Designing a minibinder against serine acetyltransferase

Our target is bacterial serine acetyltransferase: MIFLGCDIGLALPKSIFLPHPFGIVIHGNSKIGNDVVIGHQVTLGGRDLSADAPIIEDGAYLGAGAKILGGVRIGRGATVGANAVVTKDVPAGKTVVGANRLLDGKSFYALD

We start from this minibinder: SDERDAENAQRFFALLEKSPSAAIQELREMIREGENPDLIKILMDVAIARGFPEFIEFKKENQ

Predicted starting complex, target first:
Amino acid sequence: MIFLGCDIGLALPKSIFLPHPFGIVIHGNSKIGNDVVIGHQVTLGGRDLSADAPIIEDGAYLGAGAKILGGVRIGRGATVGANAVVTKDVPAGKTVVGANRLLDGKSFYALD
Amino acid sequence: SDERDAENAQRFFALLEKSPSAAIQELREMIREGENPDLIKILMDVAIARGFPEFIEFKKENQ
Repeated sequence: MIFLGCDIGLALPKSIFLPHPFGIVIHGNSKIGNDVVIGHQVTLGGRDLSADAPIIEDGAYLGAGAKILGGVRIGRGATVGANAVVTKDVPAGKTVVGANRLLDGKSFYALD
Repeated sequence: SDERDAENAQRFFALLEKSPSAAIQELREMIREGENPDLIKILMDVAIARGFPEFIEFKKENQ
């Protein structure tokens, strides 16, 4: 028996990469931009009938096992690390790991 | 706080990997402690979507 393990509540943009589409849960009110990568076991979670669901902007990378919960925005080109749990917005180009742990790195602002 | 929510969710998902009853017990504790009710509802609905029907009855009991 083939187990899909995915519950995807919306039509995905054609430019989304799902390299291993197993165990993925996407709330139907989620917004997903173009060129987003969604690893296996990723959760975009929201309350059943709530309009509050994750917004994933263009070019974001969602690492395997990431849980993005509630009406949070993952900014353009942001990276959500594997198994990260995110309950607040992630700025464009930034990386979040662990539990809402925004990495303080040399992103595009390093020329300052 | 957002950090507490993320830590609670992290613990919930780790327990869910072990057993649905362990994860349900974590939700009971979160309810008893007065943790964020919106998060608790999200976690129940995610577990149902992941194919753990035990959470359907739990959700009815805790509406």

Every structure here, and every gain, loss or tie in binding, is computed rather than measured.

We begin with F13S+D38S+D45G, and this binder is predicted to stick to the target far worse than the reference, our best design so far, which for now is the starting sequence. In the reference, binder F13 rests on target K67 and L69, binder D38 forms a salt bridge with target R47, and binder D45 hydrogen-bonds to the backbone of target D48. Serine and glycine probably cannot replace these contacts, and the design finds no reliable position on the target.

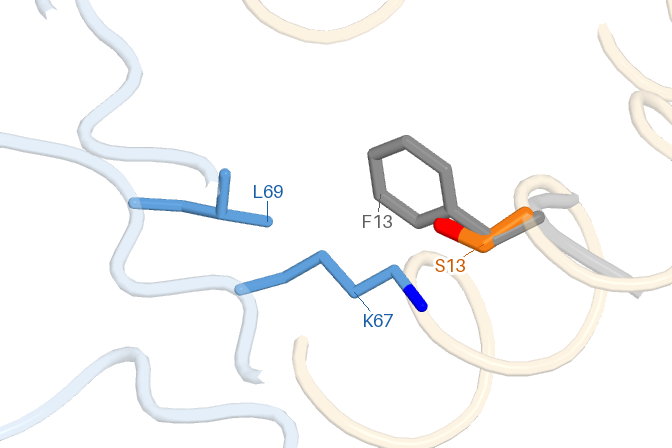
F13S is overlaid on the reference pose, with the old side chain gray, the new one orange, and target K67 and L69 blue. Here and below, any dashes link polar atoms that lie close in one sampled model; the text goes by what most predictions agree on, which may be fewer bonds.

The modeled complex suggests that K18I+K41F+R50M leaves binding about the same. Binder position 18 makes no lasting contact either way. Binder F41 still lies against target R47, without lysine's repelling charge. But binder R50 had hydrogen bonds to target G23, Q41 and T43, whereas methionine only grazes target V25. A gain and a loss may cancel, and we keep the reference.

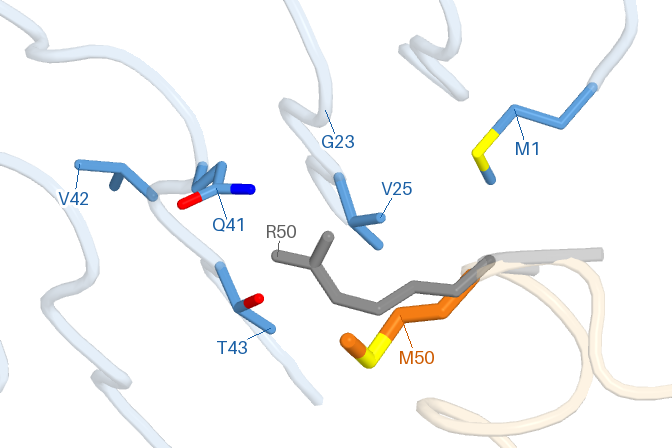
R50M is shown with target G23, V25, Q41 and T43.

With K41F+R50Q, predicted binding appears enhanced. Binder F41 again removes the like charge beside target R47, and this time binder Q50 keeps a hydrogen bond to target T43. That suggests a polar side chain suits this spot better than methionine, although the previous design also differed at binder position 18. We carry both mutations forward in the new reference.

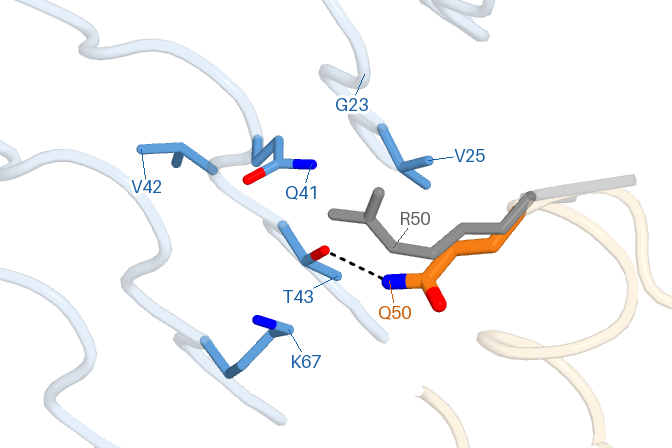
R50Q is shown with target V25, Q41 and T43.

The binder bearing Q10M+F13L+D45E is expected to hold the target far more weakly than the reference. On the binder's first helix, M10 reaches target G98 and A99 as well as V85, and binder L13 still meets target K67. On the third helix, binder E45 loses aspartate's hydrogen bond to the backbone of target D48 and puts its charge near that acidic side chain. This is a plausible cause, though the mutations are not tested separately.

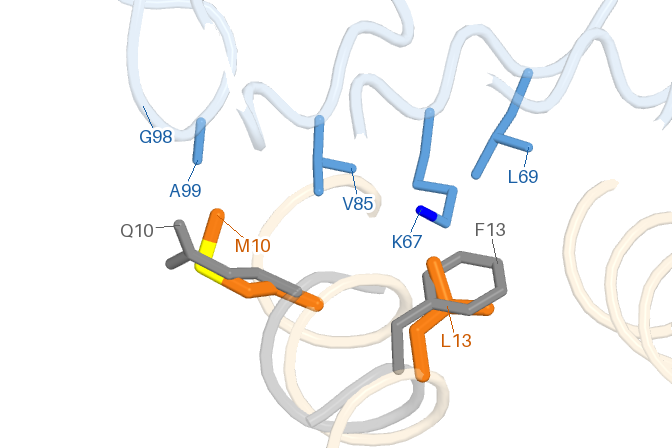
Q10M+F13L is shown with target K67, V85, G98 and A99.

Modeling suggests that F13K+I42V+V46I greatly loosens binding. No dependable complex emerges, so we reason from the reference. Lysine at binder position 13 would bring a positive charge to target K67. Valine shortens binder I42, which nestles against target G46, R47 and L69, while isoleucine adds bulk where binder V46 meets target T43 and G45. Any of these could spoil the fit.

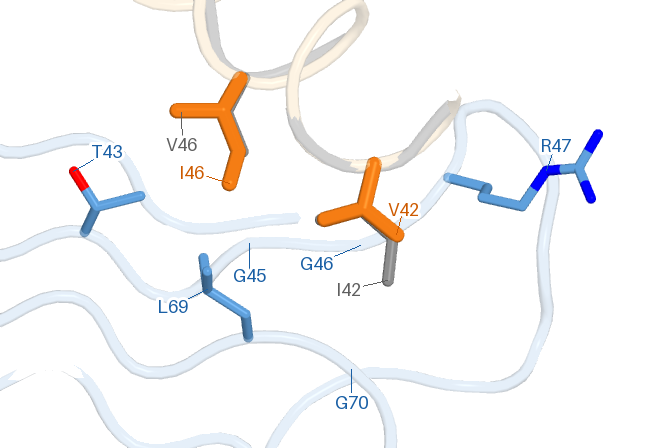
I42V+V46I is overlaid on the reference pose, near target T43, G45, G46, R47 and L69.

In the presence of D2F+V46I, computed binding appears sharply diminished. Binder F2 keeps its backbone hydrogen bonds to target T87 and N100, and binder I46 still touches target T43 and G45. The losses lie elsewhere: binder A6 leaves target N100, and binder D45 loses its contact with target R47 and its hydrogen bond to target D48. Perhaps the larger side chains nudge the binder out of position.

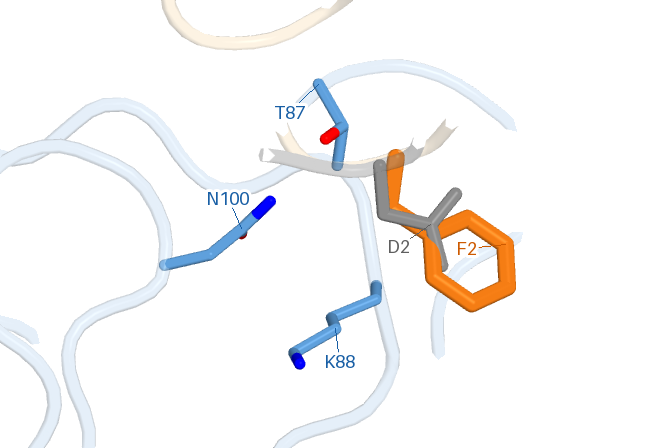
D2F is shown with target T87, K88 and N100.

The binder carrying D2Q+D5S+F41Y is predicted to stick far worse than the reference. Its placement is uncertain. In the reference, binder D2 and D5 sit by the target loop holding T87 and K88, so removing their charges might weaken attraction to that lysine. Tyrosine also adds a hydroxyl beside target R47, and we cannot separate these effects.

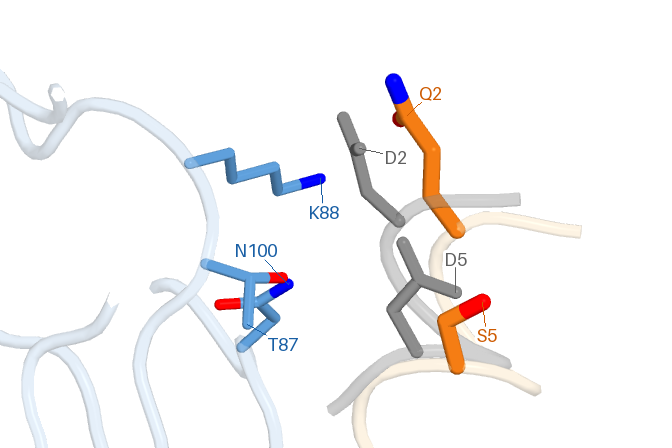
D2Q+D5S is overlaid on the reference pose, beside target T87, K88 and N100.

The modeled complex suggests that L15A+P20A+F52H tightens binding. These binder positions lie in the first helix, the second helix and a loop, respectively. None touches the target consistently before or after, so contacts do not explain the gain. An effect on the binder's own fold is possible, since alanine favors helices. This design becomes the reference, with K41F+R50Q still in place.

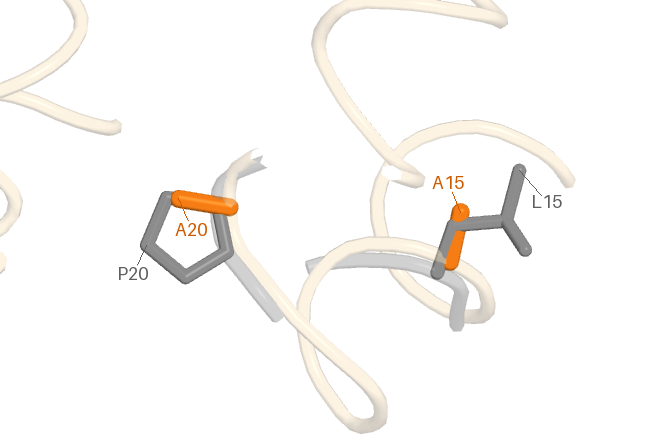
L15A+P20A is shown, with no target residue close enough to draw.

With A15L+D45N, predicted binding appears greatly diminished. Binder position 15 returns to leucine and still has no lasting target contact. Binder N45 merely brushes target G46, giving up aspartate's hydrogen bond to the backbone of target D48. A neutral amide may be a poorer partner for that backbone, but undoing one of the mutations we just adopted could also contribute.

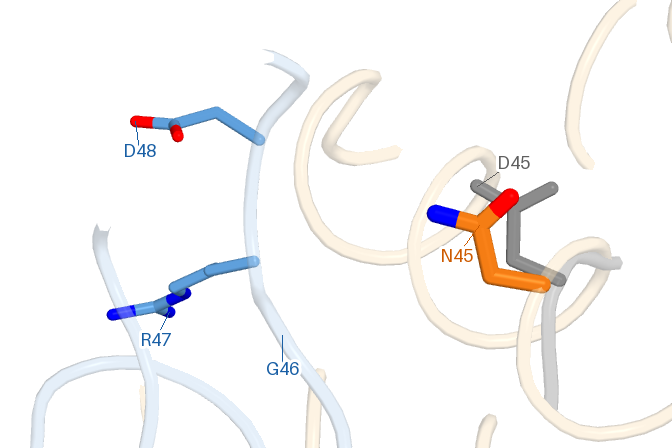
D45N is shown with target G46, R47 and D48.

The binder bearing A6G+D45E is expected to grip the target far less well than the reference. It settles into no trustworthy arrangement. Binder A6 normally tucks its methyl group against target V85, A99 and N100, and glycine removes that group while making the helix more flexible. The longer glutamate may again fit poorly beside target D48.

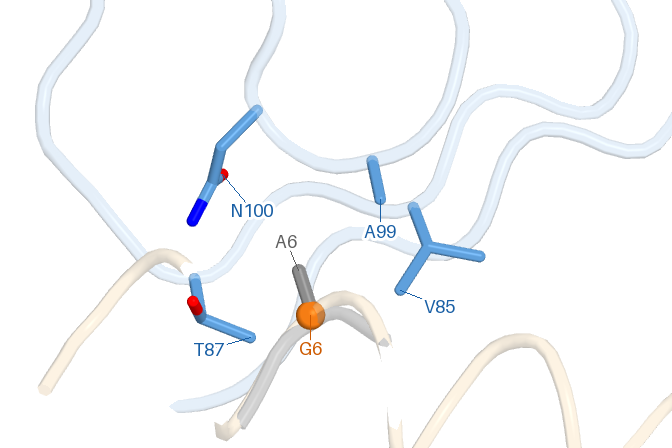
A6G is overlaid on the reference pose, among target V85, T87, A99 and N100.

For E3D+F41A, the model suggests essentially unchanged binding. Binder E3 hardly reaches target K88, whereas aspartate forms a salt bridge with it and a hydrogen bond to target N100. Binder A41 still contacts target R47. The aromatic ring therefore seems dispensable, unless the new polar contacts are making up for its loss. We keep the reference.

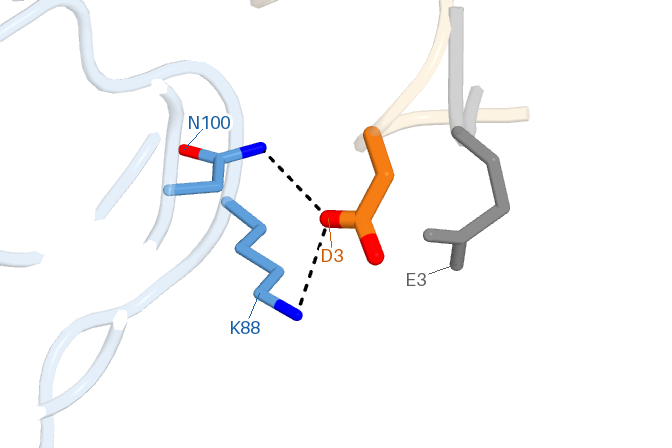
E3D is shown with target K88 and N100.

In the presence of A6M+Q10W+Q50S, computed binding falls steeply. We have no reliable complex to inspect. Binder A6 and Q10 both lie against target V85 in the reference, so much larger side chains may crowd that surface. Serine, meanwhile, may be too short to keep the hydrogen bond from binder Q50 to target T43.

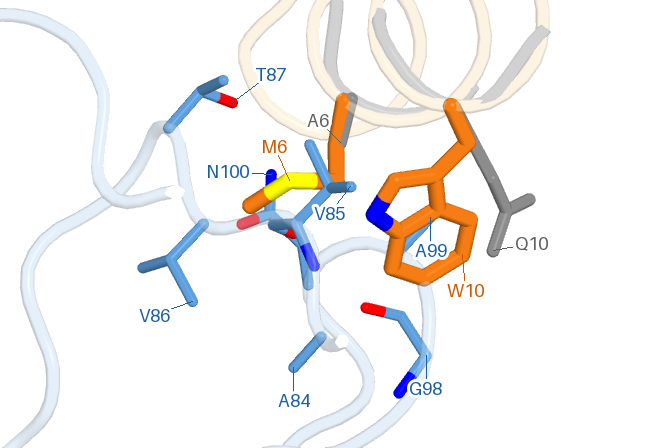
A6M+Q10W is overlaid on the reference pose, near target V85, T87, A99 and N100.

The binder with D5E+F13Y+I42K is predicted to stick far worse than the reference. Where it would sit is unclear. Lysine replaces the hydrophobic binder I42 next to target L69 and R47, which could both bury a charge and repel the arginine. The milder mutations, at binder D5 by target T87 and binder F13 by target K67, may add to the loss.

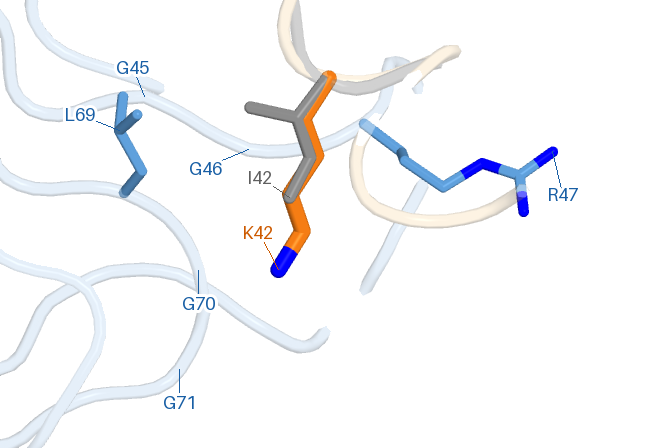
I42K is overlaid on the reference pose, beside target G46, R47 and L69.

Modeling suggests that E7K+F13E+F41Y loosens binding by a wide margin. No convincing bound position is found. Binder E7 only skims target A99 in the reference, while binder F13 and F41 lean on target K67 and R47. Glutamate could in principle pair with that lysine, but it sacrifices a broad nonpolar surface. The tyrosine and the charge reversal remain suspects too.

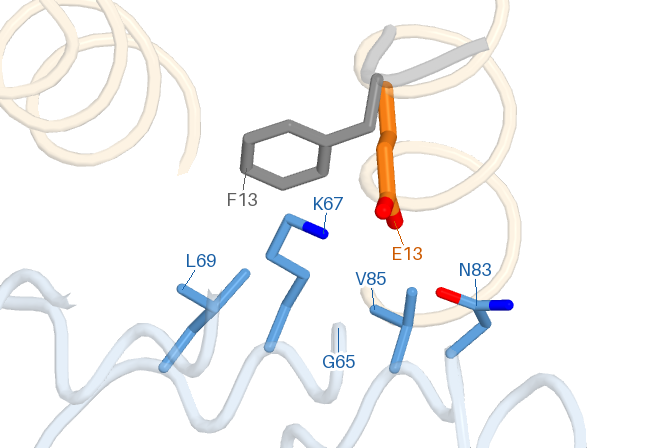
F13E is overlaid on the reference pose, near target K67, L69 and V85.

With E3Y+D45E, predicted binding appears much weaker. The model cannot place this design with confidence. Binder E3 has only a glancing contact with target K88, so I suspect the disturbed hydrogen bond between binder position 45 and target D48, though a bulky tyrosine could bring its own cost.

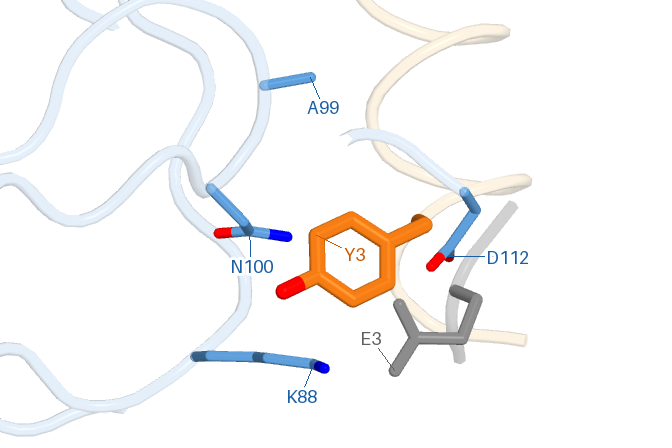
E3Y is shown with target K88, A99 and N100.

The binder bearing D2E+D45E+A49S is expected to bind far worse than the reference. Binder E2 rests on target K88, and binder S49 keeps alanine's contact with target V25 while adding a hydrogen bond to target D7. Binder E45, however, has no persistent partner. The new contacts apparently cannot make up for letting go of target D48.

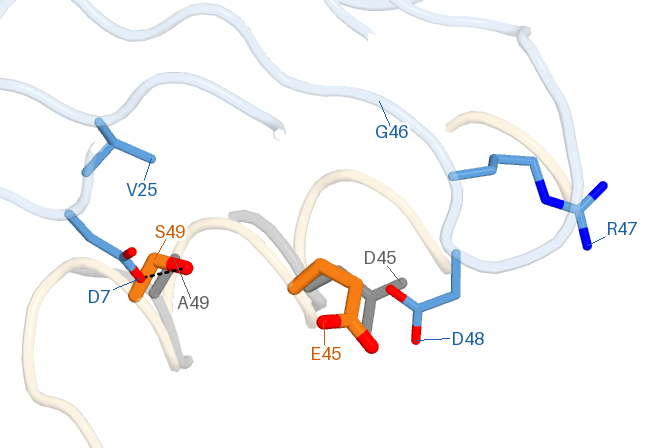
D45E+A49S is shown with target D7, V25, R47 and D48.

Our best design overall is thus L15A+P20A+K41F+R50Q+F52H, predicted to bind far better than the start: SDERDAENAQRFFAALEKSASAAIQELREMIREGENPDLIFILMDVAIAQGHPEFIEFKKENQ

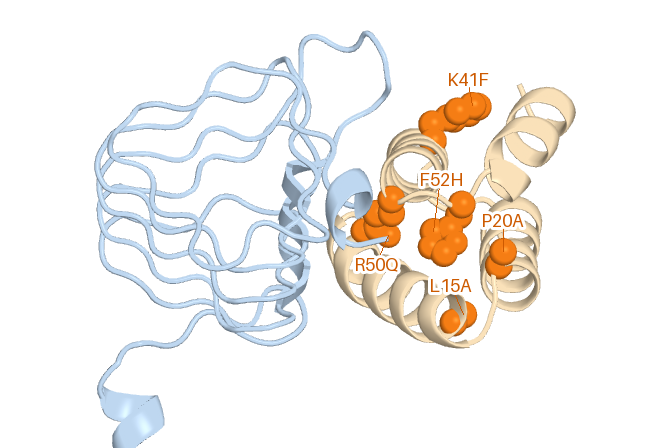
The final complex shows the target in pale blue and the binder in pale orange, with mutated side chains as orange spheres.

So what does this target want? The predictions favor an interface carried by the binder's first and third helices, although mutations always come in groups here, so each preference is an inference. On the first helix, they favor a small A6 against target V85, A99 and N100, with binder D5 on target T87, binder Q10 on target V85, and the nonpolar ring of binder F13 on target K67.

On the third helix, they favor an acidic binder D38 paired with target R47, and an uncharged phenylalanine, or perhaps alanine, at binder position 41. Hydrophobic binder I42, V46 and A49 cover target L69, T43 and V25, respectively, and polar binder Q50 hydrogen-bonds to target T43. The most repeated lesson concerns binder D45 at the backbone of target D48: every design that replaces it, whether with glycine, asparagine or glutamate, is predicted to bind far worse.

The predictions also argue against glycine or bulk at binder position 6, replacing F13, tyrosine at 41, lysine at 42 and isoleucine at 46. And away from the interface, they favor keeping binder A15, A20 and H52 together, for reasons the contacts do not reveal.